# Substitutions in an antibody Fv modelled against a fibronectin type III domain-containing protein

A glutamate on a β-strand, offering both its carboxylate and its backbone for hydrogen bonding, distinguished the site examined here. The target was a fibronectin type III domain-containing protein from Pseudarthrobacter sp. NBSH8, possibly represented by a single domain.

Target sequence: MRVCQGPRGAVVKVQGKSLLASWTAPASDGGFPVTDYLIGTSTDGVNWRTFGDGVSTAPNTKITGLLGKTEYLVRIAAVSEPGTGAWLTTTATTK

Starting Fv: VH: QVQLVQSGAEVKKPGSSVKVSCKASGGTFSKYSISWVRQAPGQGLEWMGGIIILLDITNYAQKFQGRVTITADESTSTAYMELSSLRSEDTAVYYCARTSNPSLLSYLDVWGQGTTVTVSS VL: QSVLTQPPSVSEAPRQRVTISCSGSSSNIGLFSVNWYQQLPGKAPKLLIYYNDERPSGVSDRFSGSKSGTSASLAISGLQSEDEADYYCAAYDLSLKARVFGGGTQLTVL

The predicted pose of the binder on its target:
Amino acid sequence: MRVCQGPRGAVVKVQGKSLLASWTAPASDGGFPVTDYLIGTSTDGVNWRTFGDGVSTAPNTKITGLLGKTEYLVRIAAVSEPGTGAWLTTTATTK
Amino acid sequence: QVQLVQSGAEVKKPGSSVKVSCKASGGTFSKYSISWVRQAPGQGLEWMGGIIILLDITNYAQKFQGRVTITADESTSTAYMELSSLRSEDTAVYYCARTSNPSLLSYLDVWGQGTTVTVSS
Amino acid sequence: QSVLTQPPSVSEAPRQRVTISCSGSSSNIGLFSVNWYQQLPGKAPKLLIYYNDERPSGVSDRFSGSKSGTSASLAISGLQSEDEADYYCAAYDLSLKARVFGGGTQLTVL
């Protein structure tokens, strides 16, 4: 069973201590529909926090619960029945 | 203004350990990340590792994994770097440097004066 | 070998302009901002440029930075003898999970 390819073209807009992330769905879902996206954040690239805002196929989310004036890595993966696909990683700094 | 003041020069024998301190003044120490960067004589800068004080997260460059320990004491606003199993190649100036936020991803804006460690028999 | 590649030395006449290149990869400069450090002889490094092209308070506008793709450049205009120093580029690297530096560039003003 094949997992999805990574999402594409992530744009992160800073909104105070929140990050408004949007992306383009993967080019291939590996034969199974995307059912969710997983979002993770990190301040070191090693320790990742999974951001939970519920199950959604929307290619955007508002990431909350972040520290202000702090640089974060943001990573996004599509989820389908076979599992979690490849991560797309970008960076942003909160206010 | 924020300052980082490091402990004095050390002369060490091979196989021993060294612990360098870095005392911060100004700003809010708990919101900093402190990195340690070394420079061998005539050589460039080399990142050793860092600590995100607010989150109590430490990360080390792979080269130093297992030999370096970085800690911080919030009550004294002091970070520490301990390097064990010293070799002559560890002869260098050791700098602490901060990022003003709790992330290791950001640039290093304030540097300590450096601590010379000489490893010789 | 440094993760970020810089020329070992550059030189130029007083009052002229010099550029110092910094070449990296998609895991560092391609993803993260570049910062530059000046190290005068016998001194600690000092932040010169951050976020690719921003200057801290107190840094002359003779210094400028730029980034394109996986490469960066530091430009110094109106060269003065006081600019003789070593210059380092730096960025975070996601693959190494570490901050990485260029090998340094020694600037001589002739």

All structures and effects on binding were computed predictions, not measurements. Numbering is sequential along each chain rather than by an antibody scheme. Binder residues carry VH or VL, and unprefixed residues belong to the target.

In the starting model, CDR-H3 lay between E71 and the T43–D44 loop, flanked by CDR-H2 near L67 and by VL near L73. Each mutant was made from and compared with the current lead, initially the starting Fv.

## The light chain contacts and CDR-H3

VL L94A ranked far lower than the starting Fv. The leucine had rested against L73 and T89, whereas alanine kept no stable contact. A methyl group was probably too short to cover this largely nonpolar strand surface.

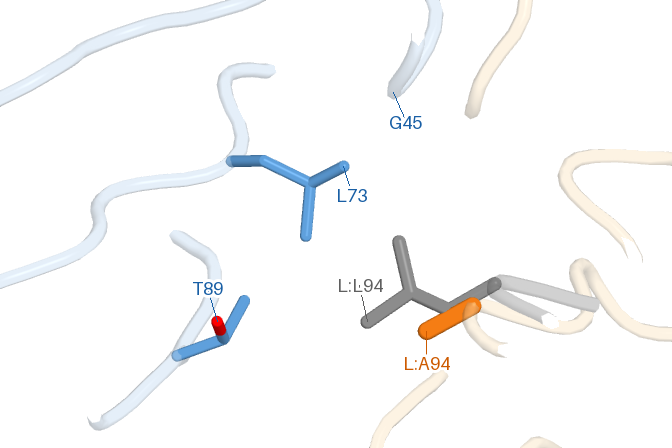
VL L94A is shown with the old side chain in gray, the new one in orange, and target residues G45, L73 and T89 in blue. Here and below, any dashes link polar atoms that lie close in one sampled model; some don't hold up in repeat predictions, and the text doesn't count them.

With VH P102Y, predicted affinity fell. Tyrosine retained the proline's contacts with L67 and T70, and VH L55 gained one with L67. The contacts therefore did not explain the decline, which may have reflected loss of proline's restraint on the loop backbone.

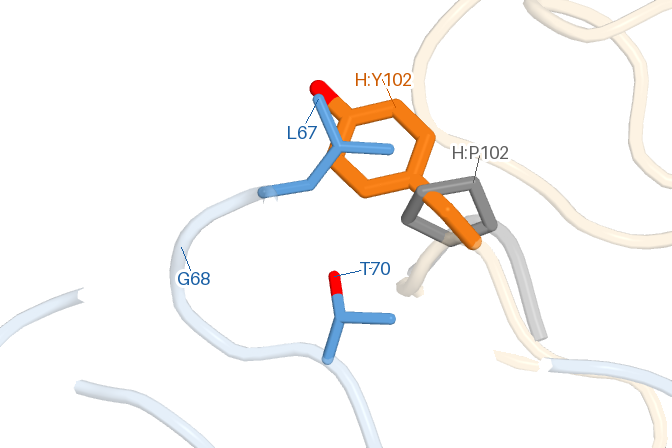
VH P102Y is shown beside target L67, G68 and T70.

The predicted effect of VL F32W was strongly negative. Phenylalanine had leaned on L73, but the mutant could not be placed reliably on the target. The larger indole may have exceeded the available space.

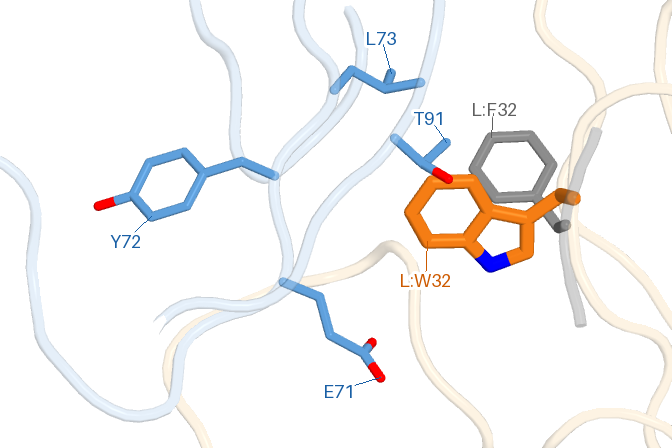
VL F32W is shown with target E71, Y72, L73 and T91.

VH S106Y was expected to be a much weaker binder. Serine had formed a hydrogen bond to E71, and no dependable binding mode emerged with tyrosine. Although both carry a hydroxyl, the ring holds it much farther from the backbone, probably beyond a useful position.

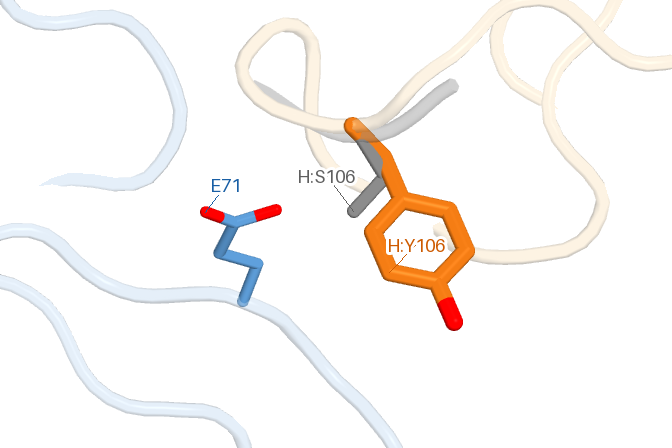
VH S106Y is shown next to target E71.

Predicted affinity dropped sharply with VH P102G. The proline ring had covered L67 and T70, whereas the glycine mutant's placement was uncertain. Glycine removes both nonpolar surface and backbone rigidity, and either loss could have contributed.

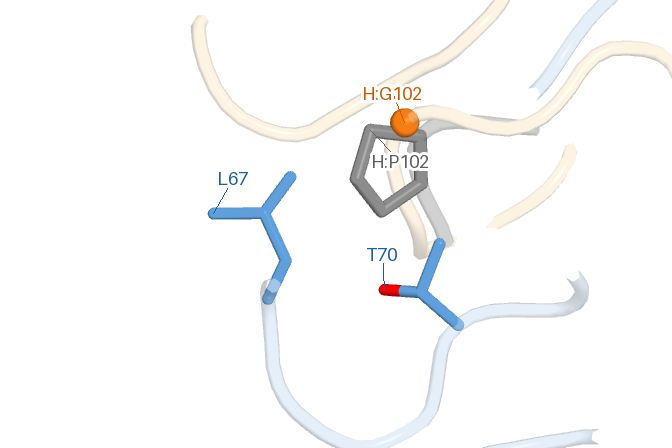
VH P102G is shown with target L67 and T70.

VH L105H ranked far below the current lead. Leucine had nestled among T43, D44, E71, Y72 and L73, bridging loop and strand, and histidine yielded no trustworthy complex. A flat, polar imidazole presumably suited this niche less well than a branched aliphatic group.

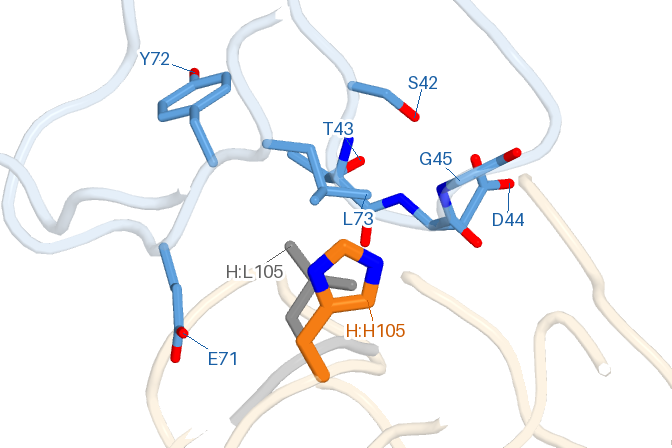
VH L105H, laid onto the earlier design's pose, is shown among target S42–G45 and E71–L73.

## The target loop from T43 to N47

VL K97G ranked higher and became the current lead. Lysine had lain against V46, while glycine only grazed D44 and V46. Elsewhere, VH L55 gained contact with L67, VH I57 loosened from N47, and VH N59 lost its hydrogen bond and close packing with D44. These changes did not readily explain the gain, although removing a long, charged side chain from beside a valine may have helped.

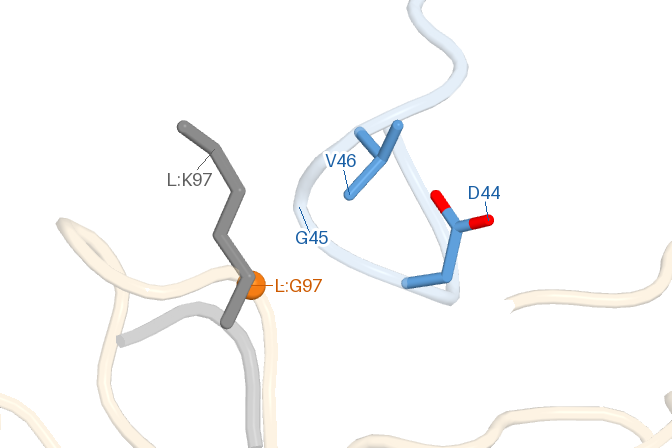
VL K97G is shown beside target D44, G45 and V46.

For VH I57H, the predicted effect was large and negative. Isoleucine had only brushed D44 and N47, and histidine settled more closely on N47. VH I52 gained contact with D44 and VL L94 with L73, while VH L55 lost L67. The added contacts brought no predicted benefit, and the size of the decline remained unexplained.

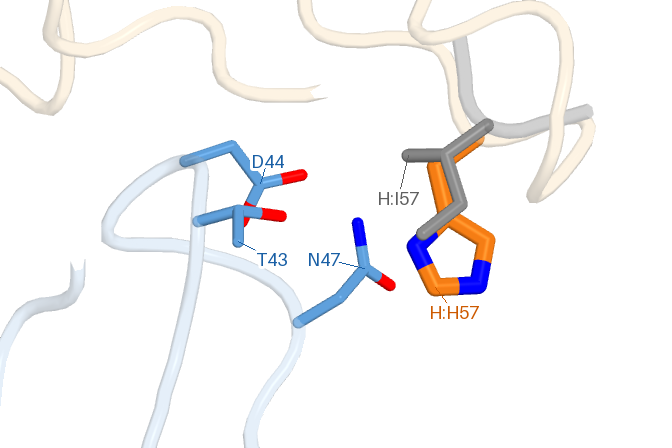
VH I57H is shown with target T43, D44 and N47.

VH L104F was expected to be a weaker binder. Phenylalanine preserved both the main-chain hydrogen bond with T43 and the contact with D44. VH I57 regained N47 and VH N59 its hydrogen bond to D44, but VL L31 lost T89, T90 and T91. The bulkier ring may have shifted the Fv toward the loop at the expense of this threonine-rich strand.

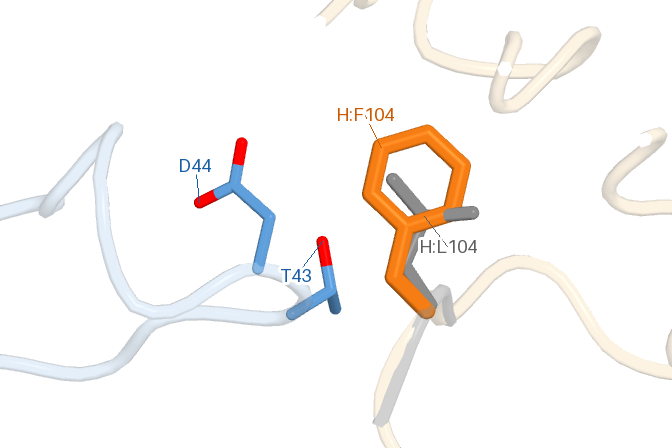
VH L104F is shown next to target T43 and D44.

## The patch around L67 and T70

VH P102N lowered predicted affinity substantially. Proline's contacts with L67 and T70 gave way to a poorly defined complex. Together with the tyrosine and glycine mutants, this suggested a need for a compact, rigid, nonpolar residue, with tyrosine supplying only the contact surface.

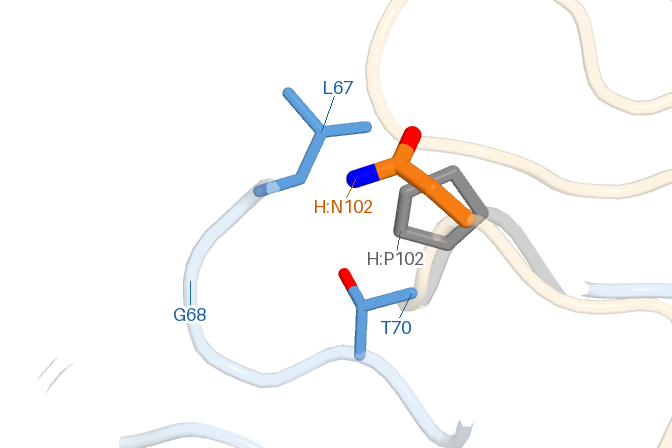
VH P102N is shown with target L67, G68 and T70.

The VH N101Y mutant ranked much lower. Asparagine had sat against T70, but with tyrosine the Fv had no well-determined position. An aromatic ring may have crowded the approach of CDR-H3 to the strand.

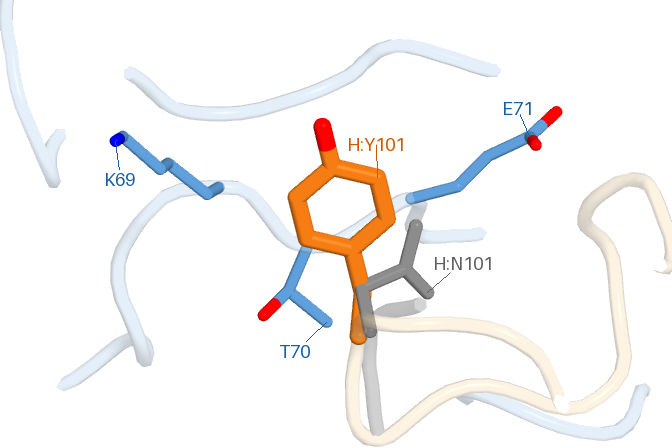
VH N101Y is shown beside target K69, T70 and E71.

Predicted affinity rose with VH N101S, which joined VL K97G in the current lead. Serine gave up the contact with T70 and only skimmed K69. Considered alongside the tyrosine result, this suggested that a small side chain let the loop seat more comfortably.

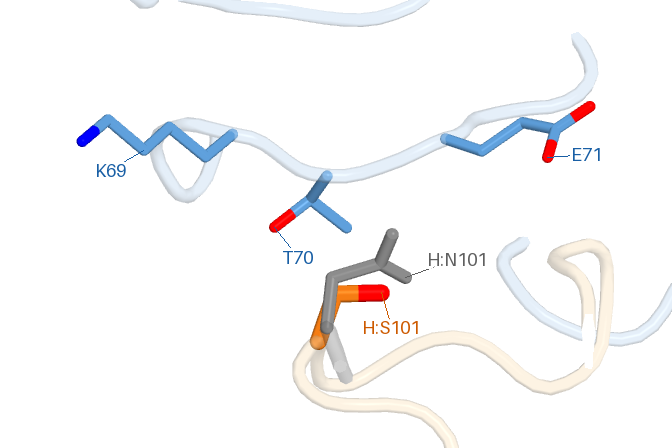
VH N101S is shown beside target K69, T70 and E71.

VH L54I ranked about level with the current lead and was not retained. Isoleucine met L67 as leucine had, while VL L31 lost contact with T90. The two hydrophobic isomers appeared to serve similarly here.

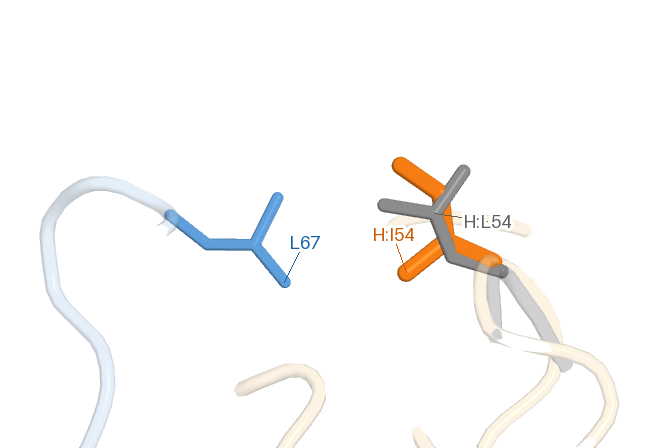
VH L54I is shown next to target L67.

VH P102G, now made alongside VH N101S and VL K97G, had a strongly negative predicted effect. Proline had still rested on L67 and T70, and glycine again left the binding mode unresolved. The neighbouring serine apparently did not relieve the dependence on proline.

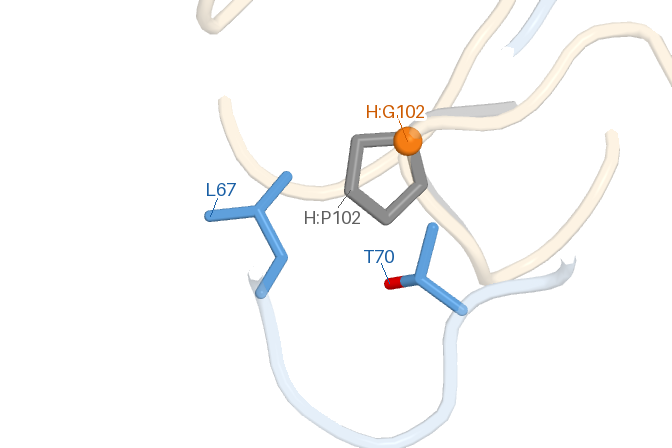
VH P102G is shown against target L67 and T70.

## CDR-H2 and CDR-L2 at the rim

With VH N59F, the Fv was expected to be a far weaker binder. Asparagine had made only glancing contact with D44 and V46, yet phenylalanine gave no reliable arrangement of the complex. A large nonpolar ring may have been hard to accommodate beside the D44 carboxylate.

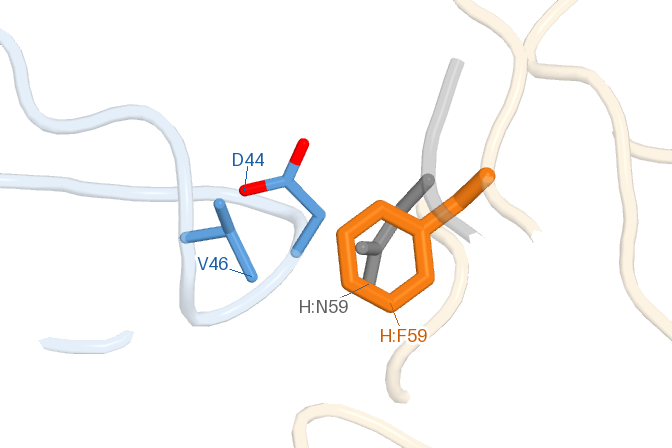
VH N59F is shown with target D44 and V46.

The predicted effect of VL Y51R was positive, and the substitution was carried forward. Tyrosine had lightly touched E71 and T93, whereas arginine formed no persistent contact. Longer-range attraction to E71 was conceivable, but the contacts offered no direct explanation.

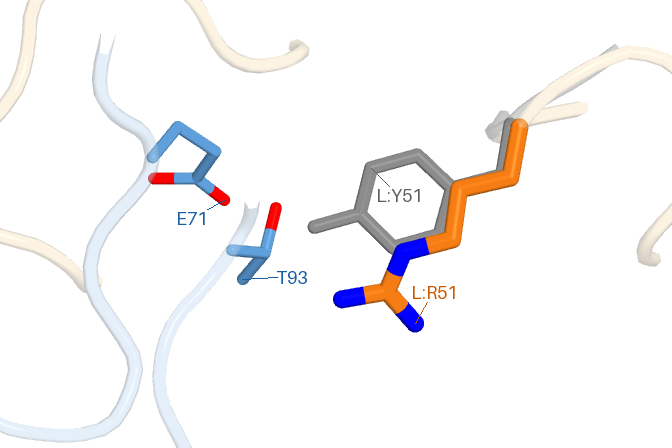
VL Y51R is shown with target E71 and T93.

VH L54I, repeated in the current lead containing VL Y51R, left predicted affinity essentially unchanged and was not kept. Leucine had pressed against L67, while isoleucine scarcely reached it. Close packing at this position thus seemed to matter little.

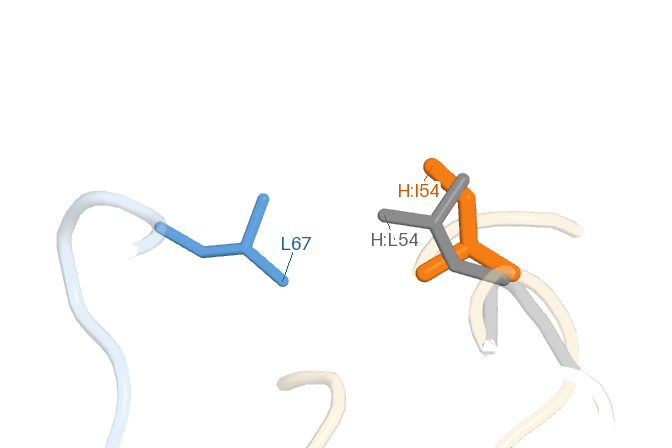
VH L54I is shown beside target L67.

## The interface as a whole

The best design combined VH N101S, VL Y51R and VL K97G. It ranked far higher than the starting Fv, and its interface was predicted with confidence. In this model, VH S101 also formed a hydrogen bond to E71.

Final Fv: VH: QVQLVQSGAEVKKPGSSVKVSCKASGGTFSKYSISWVRQAPGQGLEWMGGIIILLDITNYAQKFQGRVTITADESTSTAYMELSSLRSEDTAVYYCARTSSPSLLSYLDVWGQGTTVTVSS VL: QSVLTQPPSVSEAPRQRVTISCSGSSSNIGLFSVNWYQQLPGKAPKLLIYRNDERPSGVSDRFSGSKSGTSASLAISGLQSEDEADYYCAAYDLSLGARVFGGGTQLTVL

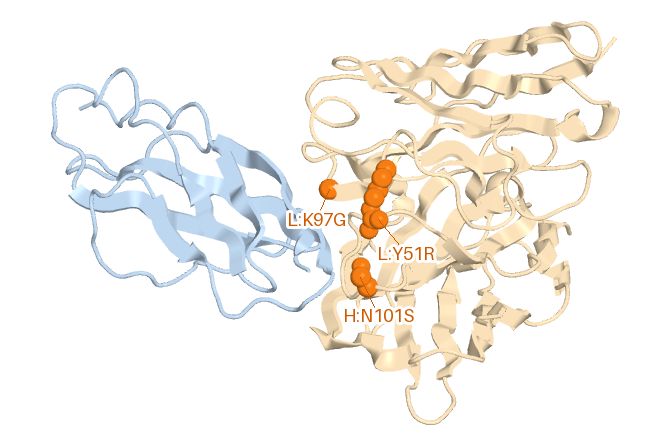
The final complex is shown with the target in pale blue, the binder in pale orange, and side chains that differ from the start as orange spheres.

The predictions favored an interface carried by CDR-H3, with proline at VH 102 over L67 and T70, leucine at VH 105 between loop and strand, and leucine rather than phenylalanine at VH 104. Around E71 they favored small hydrogen-bonding side chains, namely serines at VH 101 and VH 106. On the L73 side, leucine at VL 94 and phenylalanine at VL 32 supplied suitably sized hydrophobic cover. VH S103 and VL Y92 bonded to the target backbone in both the starting and final models, but were never varied.

At the rim, the predictions favored glycine at VL 97 and arginine at VL 51, and accepted either leucine or isoleucine at VH 54. They argued against replacing VH P102, shortening VL L94, or introducing bulky rings at the positions tested: every substitution to phenylalanine, tyrosine, tryptophan or histidine lowered predicted affinity.